Redesigning a minibinder against Stalk-specific protein B

The surface covered by the binder on Stalk-specific protein B, from Dictyostelium discoideum, consisted mostly of strands and loops, with aromatic and aliphatic side chains set among polar and charged ones. The binder was a helical miniprotein of 91 residues. All structures and binding changes here were computed by a prediction model, and none was measured in the lab.

Target sequence: SFPYQCGPYSCQFGQVCRIDNGVSNCIPINDCHEVSLSTKVVGTWVDGSRGNKRFTQYDITITNNLNTNIKQIYIATDYTLRLRDHSNNSIWNVNLLPNGILTLPSYQPSINAHASFTFGLIIEGTQPANLNVLSVSF

Starting binder sequence: NFLNLKKLSKKQLKEQLAEARKQLSPKQRKAFDEFKDDFLDVMLKIQNGEEVSEERFEKLEKEIVENDMRILRVMAQMLRYQMRQNQLQQQ

Modelled complex:
């Protein structure tokens, strides 16, 4: 990936921009224990009204492993995020930015210490979307 | 606006790809070497605001995902972010 700006630093591919109360640091993704993502299949079905395409509903859970609140998180997506459509019926409880980055919706300003936040996706097929944390601010 | 991507020289991009290659298995390296030049060209075009067809870029993304090249997956996701930014700015 291109390096991306993390305060005064440029994070390389395989790194996460960790912002601890305004102090930026680039850490390897495998060392980012502050936050974890998990995916759960809710259901799968064939939709005759959509050309007999198969769709799968997922719950995606962001878990805050910190003793403090997560104020902001950015999650990268790619072509595997094959949303059924871009309506709130196919992606909800999350903000999908025009550039394809997922972030907390405006009504969810933070994730409390040791809490989780779950959003939903409906995507074509049975393969989960590739989601990777790019930055976390607390 | 949310993520500011740093523009790199061709040499710097080659260095990033060489570092990524070191983390690949021998089988993955063989697959990567088949598309690495095309991937580099796409990286340069995207960061310079030049158009790259969805078909061309998605083909590269599929190679990375299907060969389980996890290090390159993040790089490809950042490139897709930049490509979408380019498309939004061309309106």
């Amino acid at each position: 990936s291109f390096p991306y700006q993390c305060g005064p630093y440029s994070c390389q591919f395989g790194q996460v921009c960790r912002i601890d109360n305004g102090v930026s640091n680039c850490i390897p993704i495998n060392d980012c224990h502050e936050v974890s993502l998990s995916t759960k299949v809710v259901g799968t079905w064939v939709d005759g009204s959509r050309g007999n395409k198969r769709f799968t509903q997922y719950d995606i859970t962001i878990t805050n492993n910190l003793n403090t609140n997560i104020k902001q998180i950015y999650i990268a997506t790619d072509y595997t995020l094959r949303l059924r459509d871009h309506s709130n019926n196919s992606i909800w409880n999350v903000n999908l930015l025009p550039n394809g980055i997922l972030t907390l919706p405006s009504y969810q300003p933070s994730i409390n210490a040791h809490a989780s936040f779950t959003f939903g996706l409906i995507i074509e097929g049975t393969q989960p979307a590739n989601l990777n944390v790019l930055s976390v601010s607390f | 606006n949310f993520l500011n991507l740093k523009k790199l020289s061709k040499k710097q991009l080659k260095e990033q790809l060489a570092e990524a290659r070191k983390q690949l298995s021998p089988k993955q390296r063989k697959a990567f070497d088949e598309f690495k030049d095309d991937f580099l060209d796409v990286m340069l075009k995207i960061q310079n605001g030049e158009e790259v067809s969805e078909e061309r870029f998605e083909k590269l993304e599929k190679e990375i995902v299907e060969n389980d090249m996890r290090i390159l997956r993040v790089m490809a996701q950042m490139l897709r972010y930049q490509m979408r930014q380019n498309q939004l700015q061309q309106q």

Candidate 1 changed asparagine 4 to tryptophan in the binder's N-terminal loop and glutamate 61 to tryptophan in helix 3. In a word, the predicted effect was neutral. The model could not place either version on the target with confidence, so there were no reliable contacts to compare. The starting design remained the reference, the best design so far and the base for further edits.

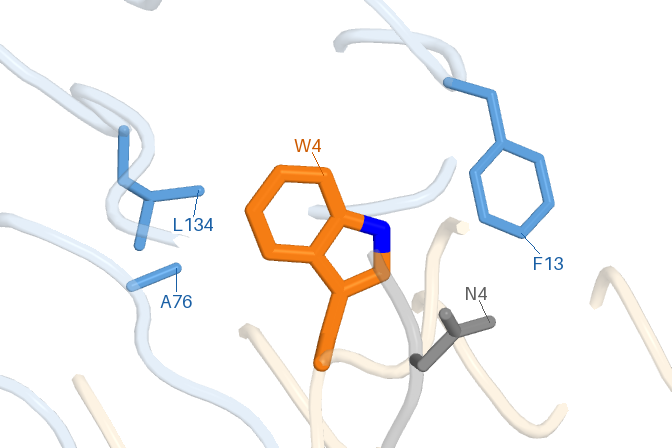
Asparagine 4 to tryptophan, with the old binder laid onto the new pose, the old side chain gray, the new one orange, and target Phe13, Ala76 and Leu134 blue. Only one of the repeated predictions is pictured each time, with dashes for its possible hydrogen bonds; the discussion ignores those that don't recur across predictions.

Candidate 2 changed lysine 62 to arginine in helix 3 and methionine 75 to glutamine in helix 4. The model estimated that the pair boosted binding. A credible pose appeared, with Arg62 against target Tyr79, though near the like charge of target Arg82. Gln75 lay on target Phe13 and hydrogen-bonded to the backbone of target Gln12, a role that suits an amide. This comparison could not separate the edits, and both entered the reference.

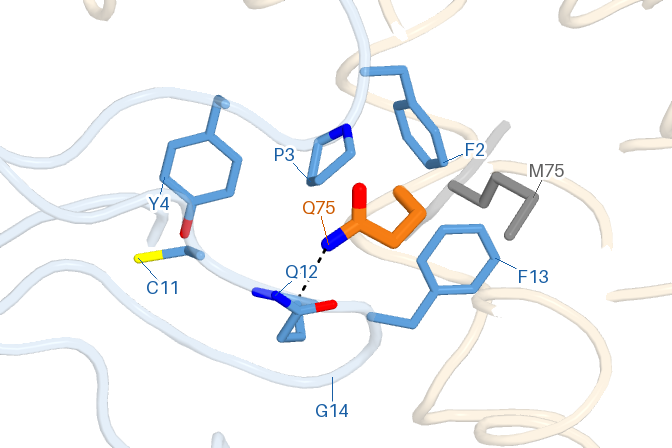
Methionine 75 to glutamine, with target Phe2, Gln12, Phe13 and Gly14.

Candidate 3, with phenylalanine 2 to glutamine in the N-terminal loop and glutamine 47 to asparagine in helix 2, was predicted to bind about as strongly as the reference. Binder position 2 traded packing on target Tyr74 for a hydrogen bond to target Asn99, while Asn47 settled against target Phe2, which the glutamine had only grazed. Gains and losses may have cancelled, and neither edit was kept.

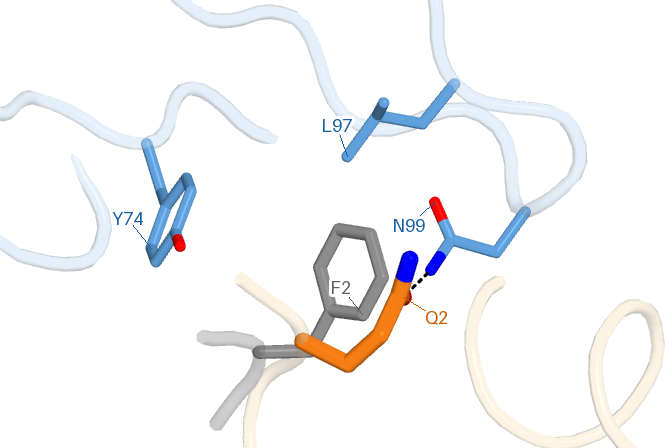
Phenylalanine 2 to glutamine, with target Tyr74, Leu97 and Asn99.

Candidate 4 changed glutamine 16 to tyrosine in helix 1 and methionine 43 to leucine in helix 2. The modelled hold was neither tighter nor looser. Gln16 had touched target Phe13 and hydrogen-bonded to target Gln12. The larger tyrosine spread over target Ser1, Phe2 and Phe13 and bonded to the Phe13 backbone instead, while binder position 43 shifted from target Phe13 to Phe2. The pair was set aside.

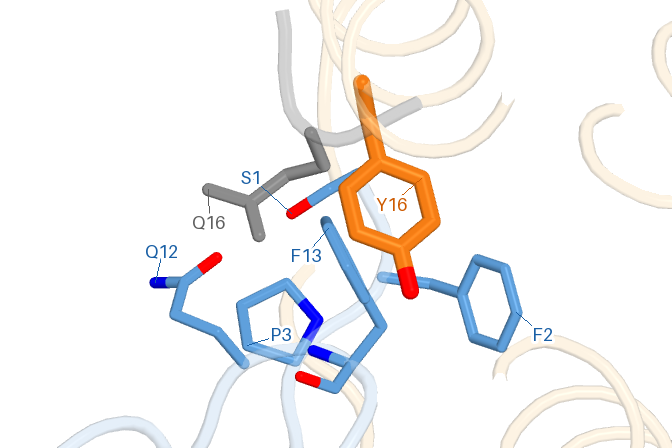
Glutamine 16 to tyrosine, with target Ser1, Phe2, Gln12 and Phe13.

Candidate 5 changed glutamine 75 to leucine and arginine 80 to methionine, both in helix 4. Put briefly, the prediction was far worse. Gln75 had engaged target Gln12 and Phe13, and Arg80 had rested on target Asp78 and Tyr79. With both made nonpolar, the binder no longer docked reliably. Losing a hydrogen bond, or a positive charge beside an aspartate, could have been responsible. The reference stood.

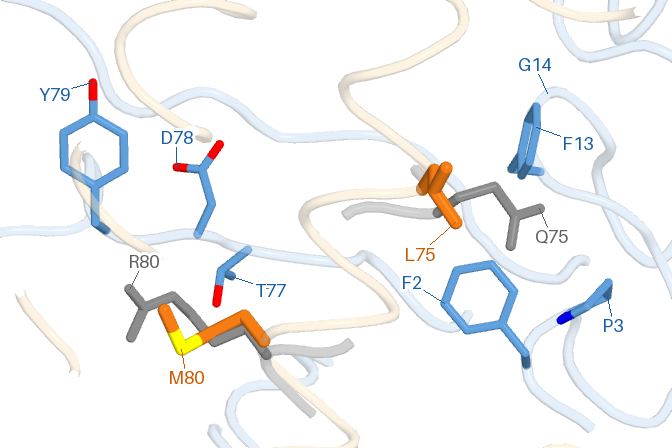
Glutamine 75 to leucine and arginine 80 to methionine, with target Phe2, Phe13, Asp78 and Tyr79.

Candidate 6 returned glutamine 75 to methionine, leaving Arg62 in place. The model estimated that this probably diminished binding. Methionine still lay on target Phe13 but lacked the bond to the target's Gln12 backbone, and binder Leu17 and Met43 lost touch with Phe13. This suggested, with some doubt, that the amide had contributed in candidate 2. Gln75 stayed.

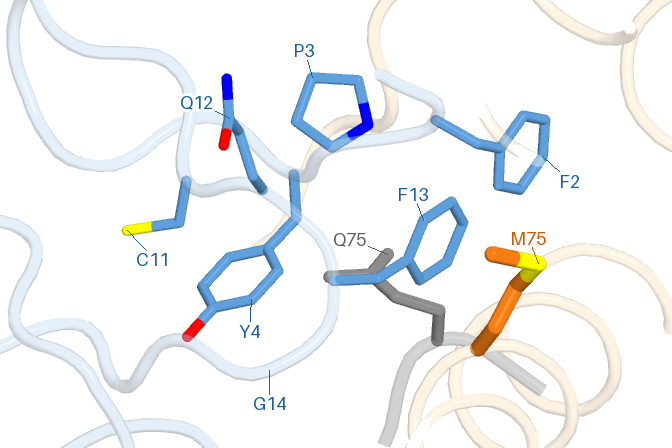
Glutamine 75 to methionine, with target Phe2, Gln12, Phe13 and Gly14.

Candidate 7, lysine 6 to isoleucine in the N-terminal loop, was expected to bind more strongly. Lysine had only brushed target Ser1, Phe2 and Ser10. Isoleucine nestled against target Pro3 and Ser10, and its backbone hydrogen-bonded to the backbones of target Ser1 and Pro3. The loop seemed to pair more readily with the start of the target chain once the lysine was gone. This became the reference.

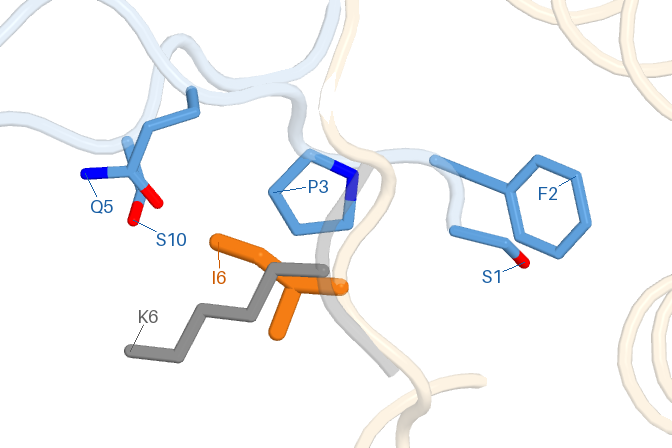
Lysine 6 to isoleucine, with target Ser1, Phe2, Pro3 and Ser10.

Candidate 8 changed leucine 79 to methionine and arginine 84 to threonine in helix 4. The computed grip was about the same. Methionine covered target Phe2 as leucine had, a conservative exchange. The shorter threonine kept arginine's contact with target Asn99 but no longer reached target Gly100. Neither edit was carried forward.

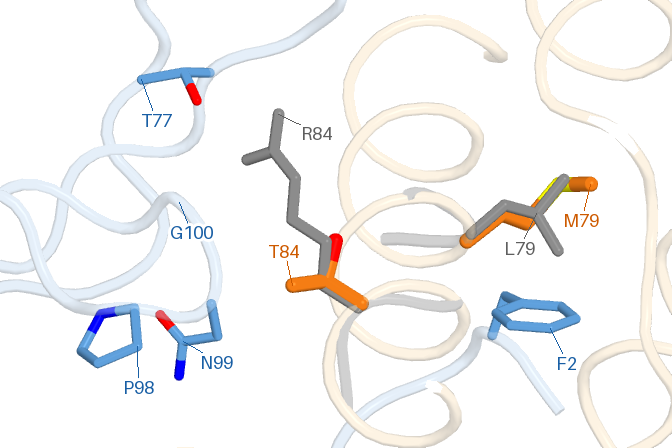
Arginine 84 to threonine and leucine 79 to methionine, with target Phe2, Asn99 and Gly100.

Candidate 9 changed asparagine 4 to serine in the N-terminal loop. One word summed up the prediction: neutral. Both residues made the same backbone-to-backbone hydrogen bond with target Gln5, which presumably did not depend on the choice between two small polar side chains. Asn4 stayed.

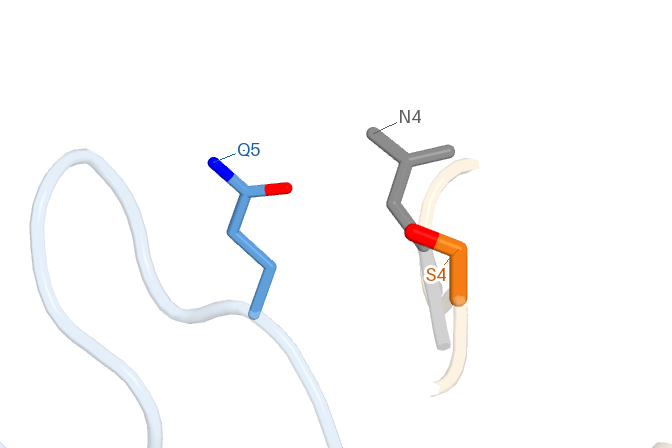
Asparagine 4 to serine, with target Gln5.

Candidate 10 changed isoleucine 6 to serine, and the model estimated little change in binding. Serine gave up the contacts with target Pro3 and Ser10, but kept the backbone pairing with target Ser1 and added side-chain hydrogen bonds to target Ser1 and Gln5. The gain in candidate 7 therefore seemed not to require a hydrophobic side chain. The reference kept Ile6.

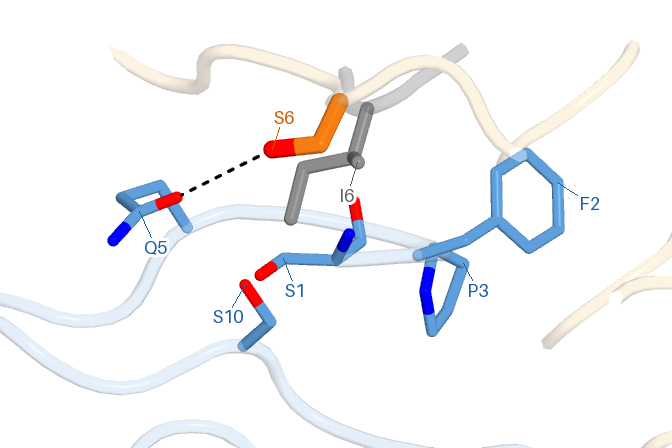
Isoleucine 6 to serine, with target Ser1, Pro3, Gln5 and Ser10.

Candidate 11, glutamine 77 to serine in helix 4, was predicted to bind less strongly. Glutamine had stretched across target Ala76, Thr77 and Asp78, hydrogen-bonding to the target's Asp78, Asn132 and Asn130 backbone. Serine retained only the bond to Asn132. It appeared too short for this site, although lost packing and lost hydrogen bonds could not be told apart here. The edit was dropped.

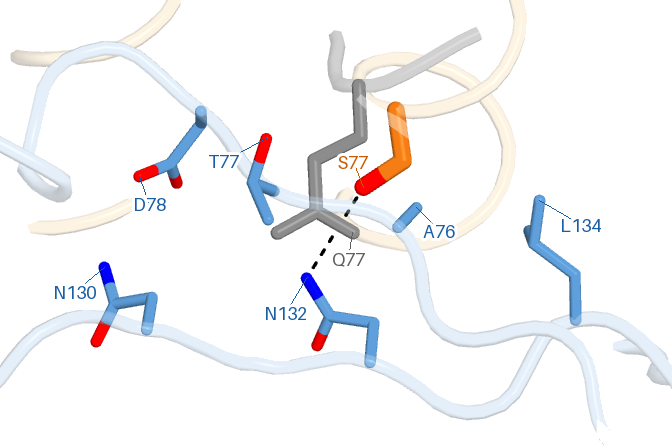
Glutamine 77 to serine, with target Ala76, Asp78, Asn130 and Asn132.

Candidate 12 changed leucine 79 to alanine and tyrosine 81 to isoleucine in helix 4. The predicted hold was tighter. Both smaller residues kept their predecessors' partners, Ala79 meeting target Phe2 and Ile81 meeting target Asn99 and Ile101. Binder Leu3 also reached Ile101. Less bulk may have let the helix seat better, but the contacts did not clearly explain the gain or assign it to one edit. Both joined the reference.

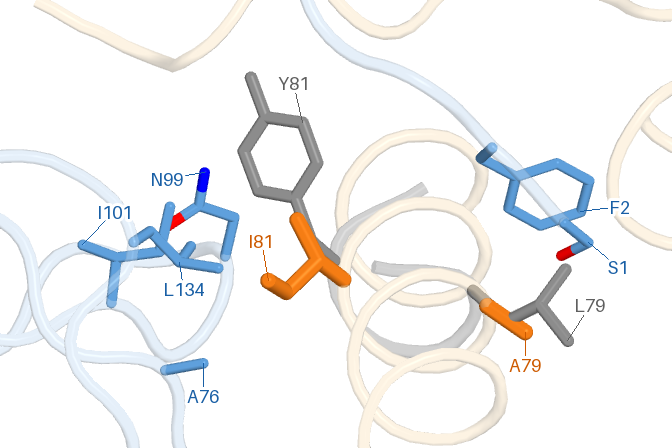
Tyrosine 81 to isoleucine and leucine 79 to alanine, with target Phe2, Asn99 and Ile101.

Candidate 13 changed leucine 88 to tryptophan near the end of helix 4. The model's verdict, in short, was neutral. Either side chain leaned on target Pro98, and the large ring found no additional partner. Leu88 stayed.

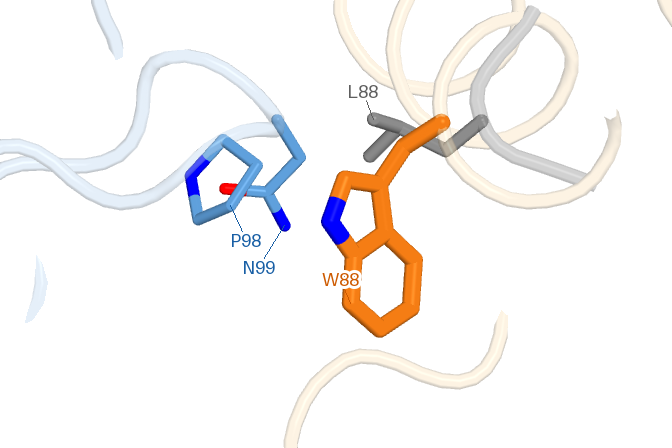
Leucine 88 to tryptophan, with target Pro98 and Asn99.

Candidate 14 changed glutamine 75 to tryptophan and arginine 80 to tryptophan. By the model's estimate, binding was greatly diminished. Binder position 75 extended its reach from target Phe13 to Ser1 and Phe2 as well, and position 80 added target Tyr79 to Asp78. However, binder Glu58 lost its salt bridge with target Arg82, and binder Gln16 came off target Phe13. The rings may have displaced neighbouring helices despite touching more of the target themselves. Both were discarded.

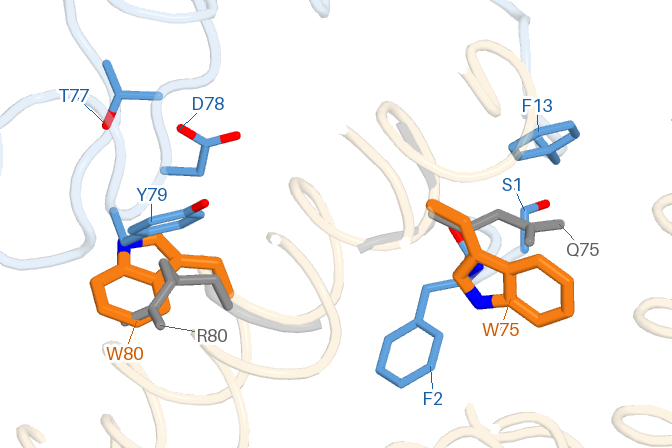
Glutamine 75 to tryptophan and arginine 80 to tryptophan, with target Phe2, Phe13, Asp78 and Tyr79.

Candidate 15, glutamine 77 to leucine, was expected to bind slightly more strongly. Leucine gave up all of glutamine's hydrogen bonds to the target and rested against target Ala76 and Asn132. Elsewhere, the backbone of binder Ile71 bonded to that of target Gly14. Taken with the serine result, this suggested that filling the space beside Ala76 mattered more than polar bonding. Leu77 entered the reference.

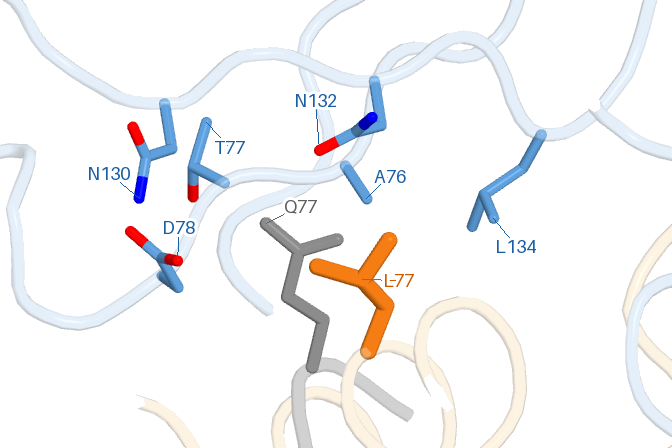
Glutamine 77 to leucine, with target Ala76, Asp78 and Asn132.

Candidate 16 changed leucine 8 to isoleucine in the N-terminal loop and valine 74 to leucine in helix 4. The modelled hold neither tightened nor loosened appreciably. Binder position 8 stayed on target Pro3, while position 74 moved from target Gly14, Gln15 and Ile29 to Phe13 and Asn132, apparently an even trade. Neither edit was kept.

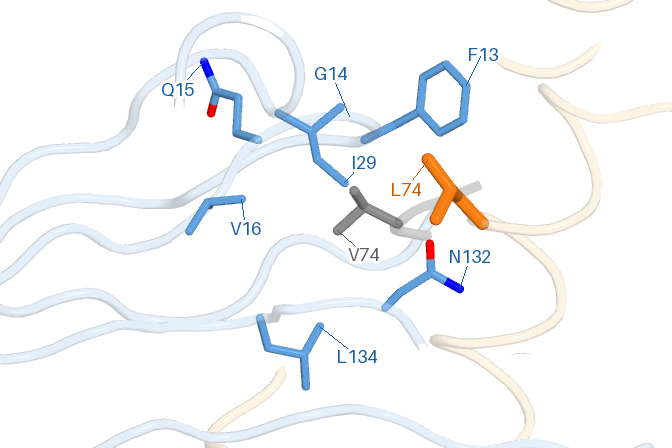
Valine 74 to leucine, with target Phe13, Gly14, Gln15, Ile29 and Asn132.

Candidate 17 repeated isoleucine 6 to serine on the newer reference. In a word, the prediction was again neutral. Isoleucine had touched target Pro3, Tyr4 and Ser10 and paired with the backbones of target Phe2 and Pro3. Serine kept only the backbone bond to Pro3, which again pointed to the main chain as the useful part of this position. Ile6 stayed.

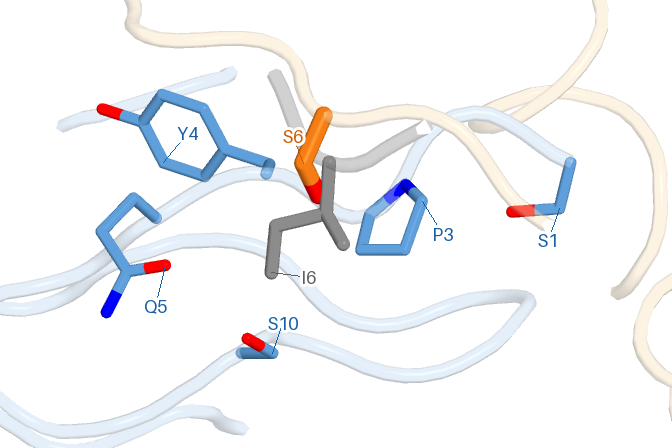
Isoleucine 6 to serine, with target Pro3, Tyr4 and Ser10.

The best design overall was candidate 15, carrying Ile6, Arg62, Gln75, Leu77, Ala79 and Ile81. It was predicted to bind far better than the start, with moderate confidence in its modelled interface.

Final binder sequence: NFLNLIKLSKKQLKEQLAEARKQLSPKQRKAFDEFKDDFLDVMLKIQNGEEVSEERFEKLEREIVENDMRILRVQALMARIQMRQNQLQQQ

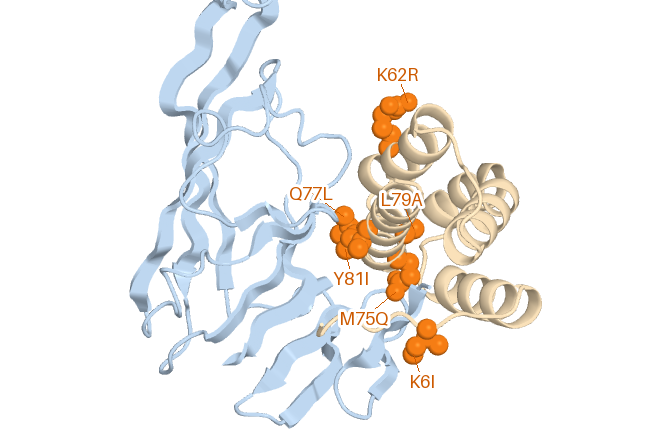
The final complex, with the target pale blue, the binder pale orange and the side chains that differ from the start as orange spheres.

The predictions favored a binder that laid helix 4 across the target and paired its N-terminal loop with the target's first strand. At binder position 75 they favored glutamine, which in the final model sat against target Phe2 and Phe13 while hydrogen-bonding to the nearby backbone. Position 77 did best with a side chain large enough to reach target Ala76, leucine slightly ahead of glutamine. Alanine 79 and isoleucine 81 were favored as a pair, and arginine 62 lay on target Tyr79, though it was never tested alone. In the loop, backbone bonds seemed to count most, with asparagine or serine serving at position 4 and isoleucine or serine at 6. The predictions argued against lysine at 6, serine at 77, probably methionine at 75, and above all against replacing Gln75 and Arg80 together with nonpolar or bulky aromatic residues.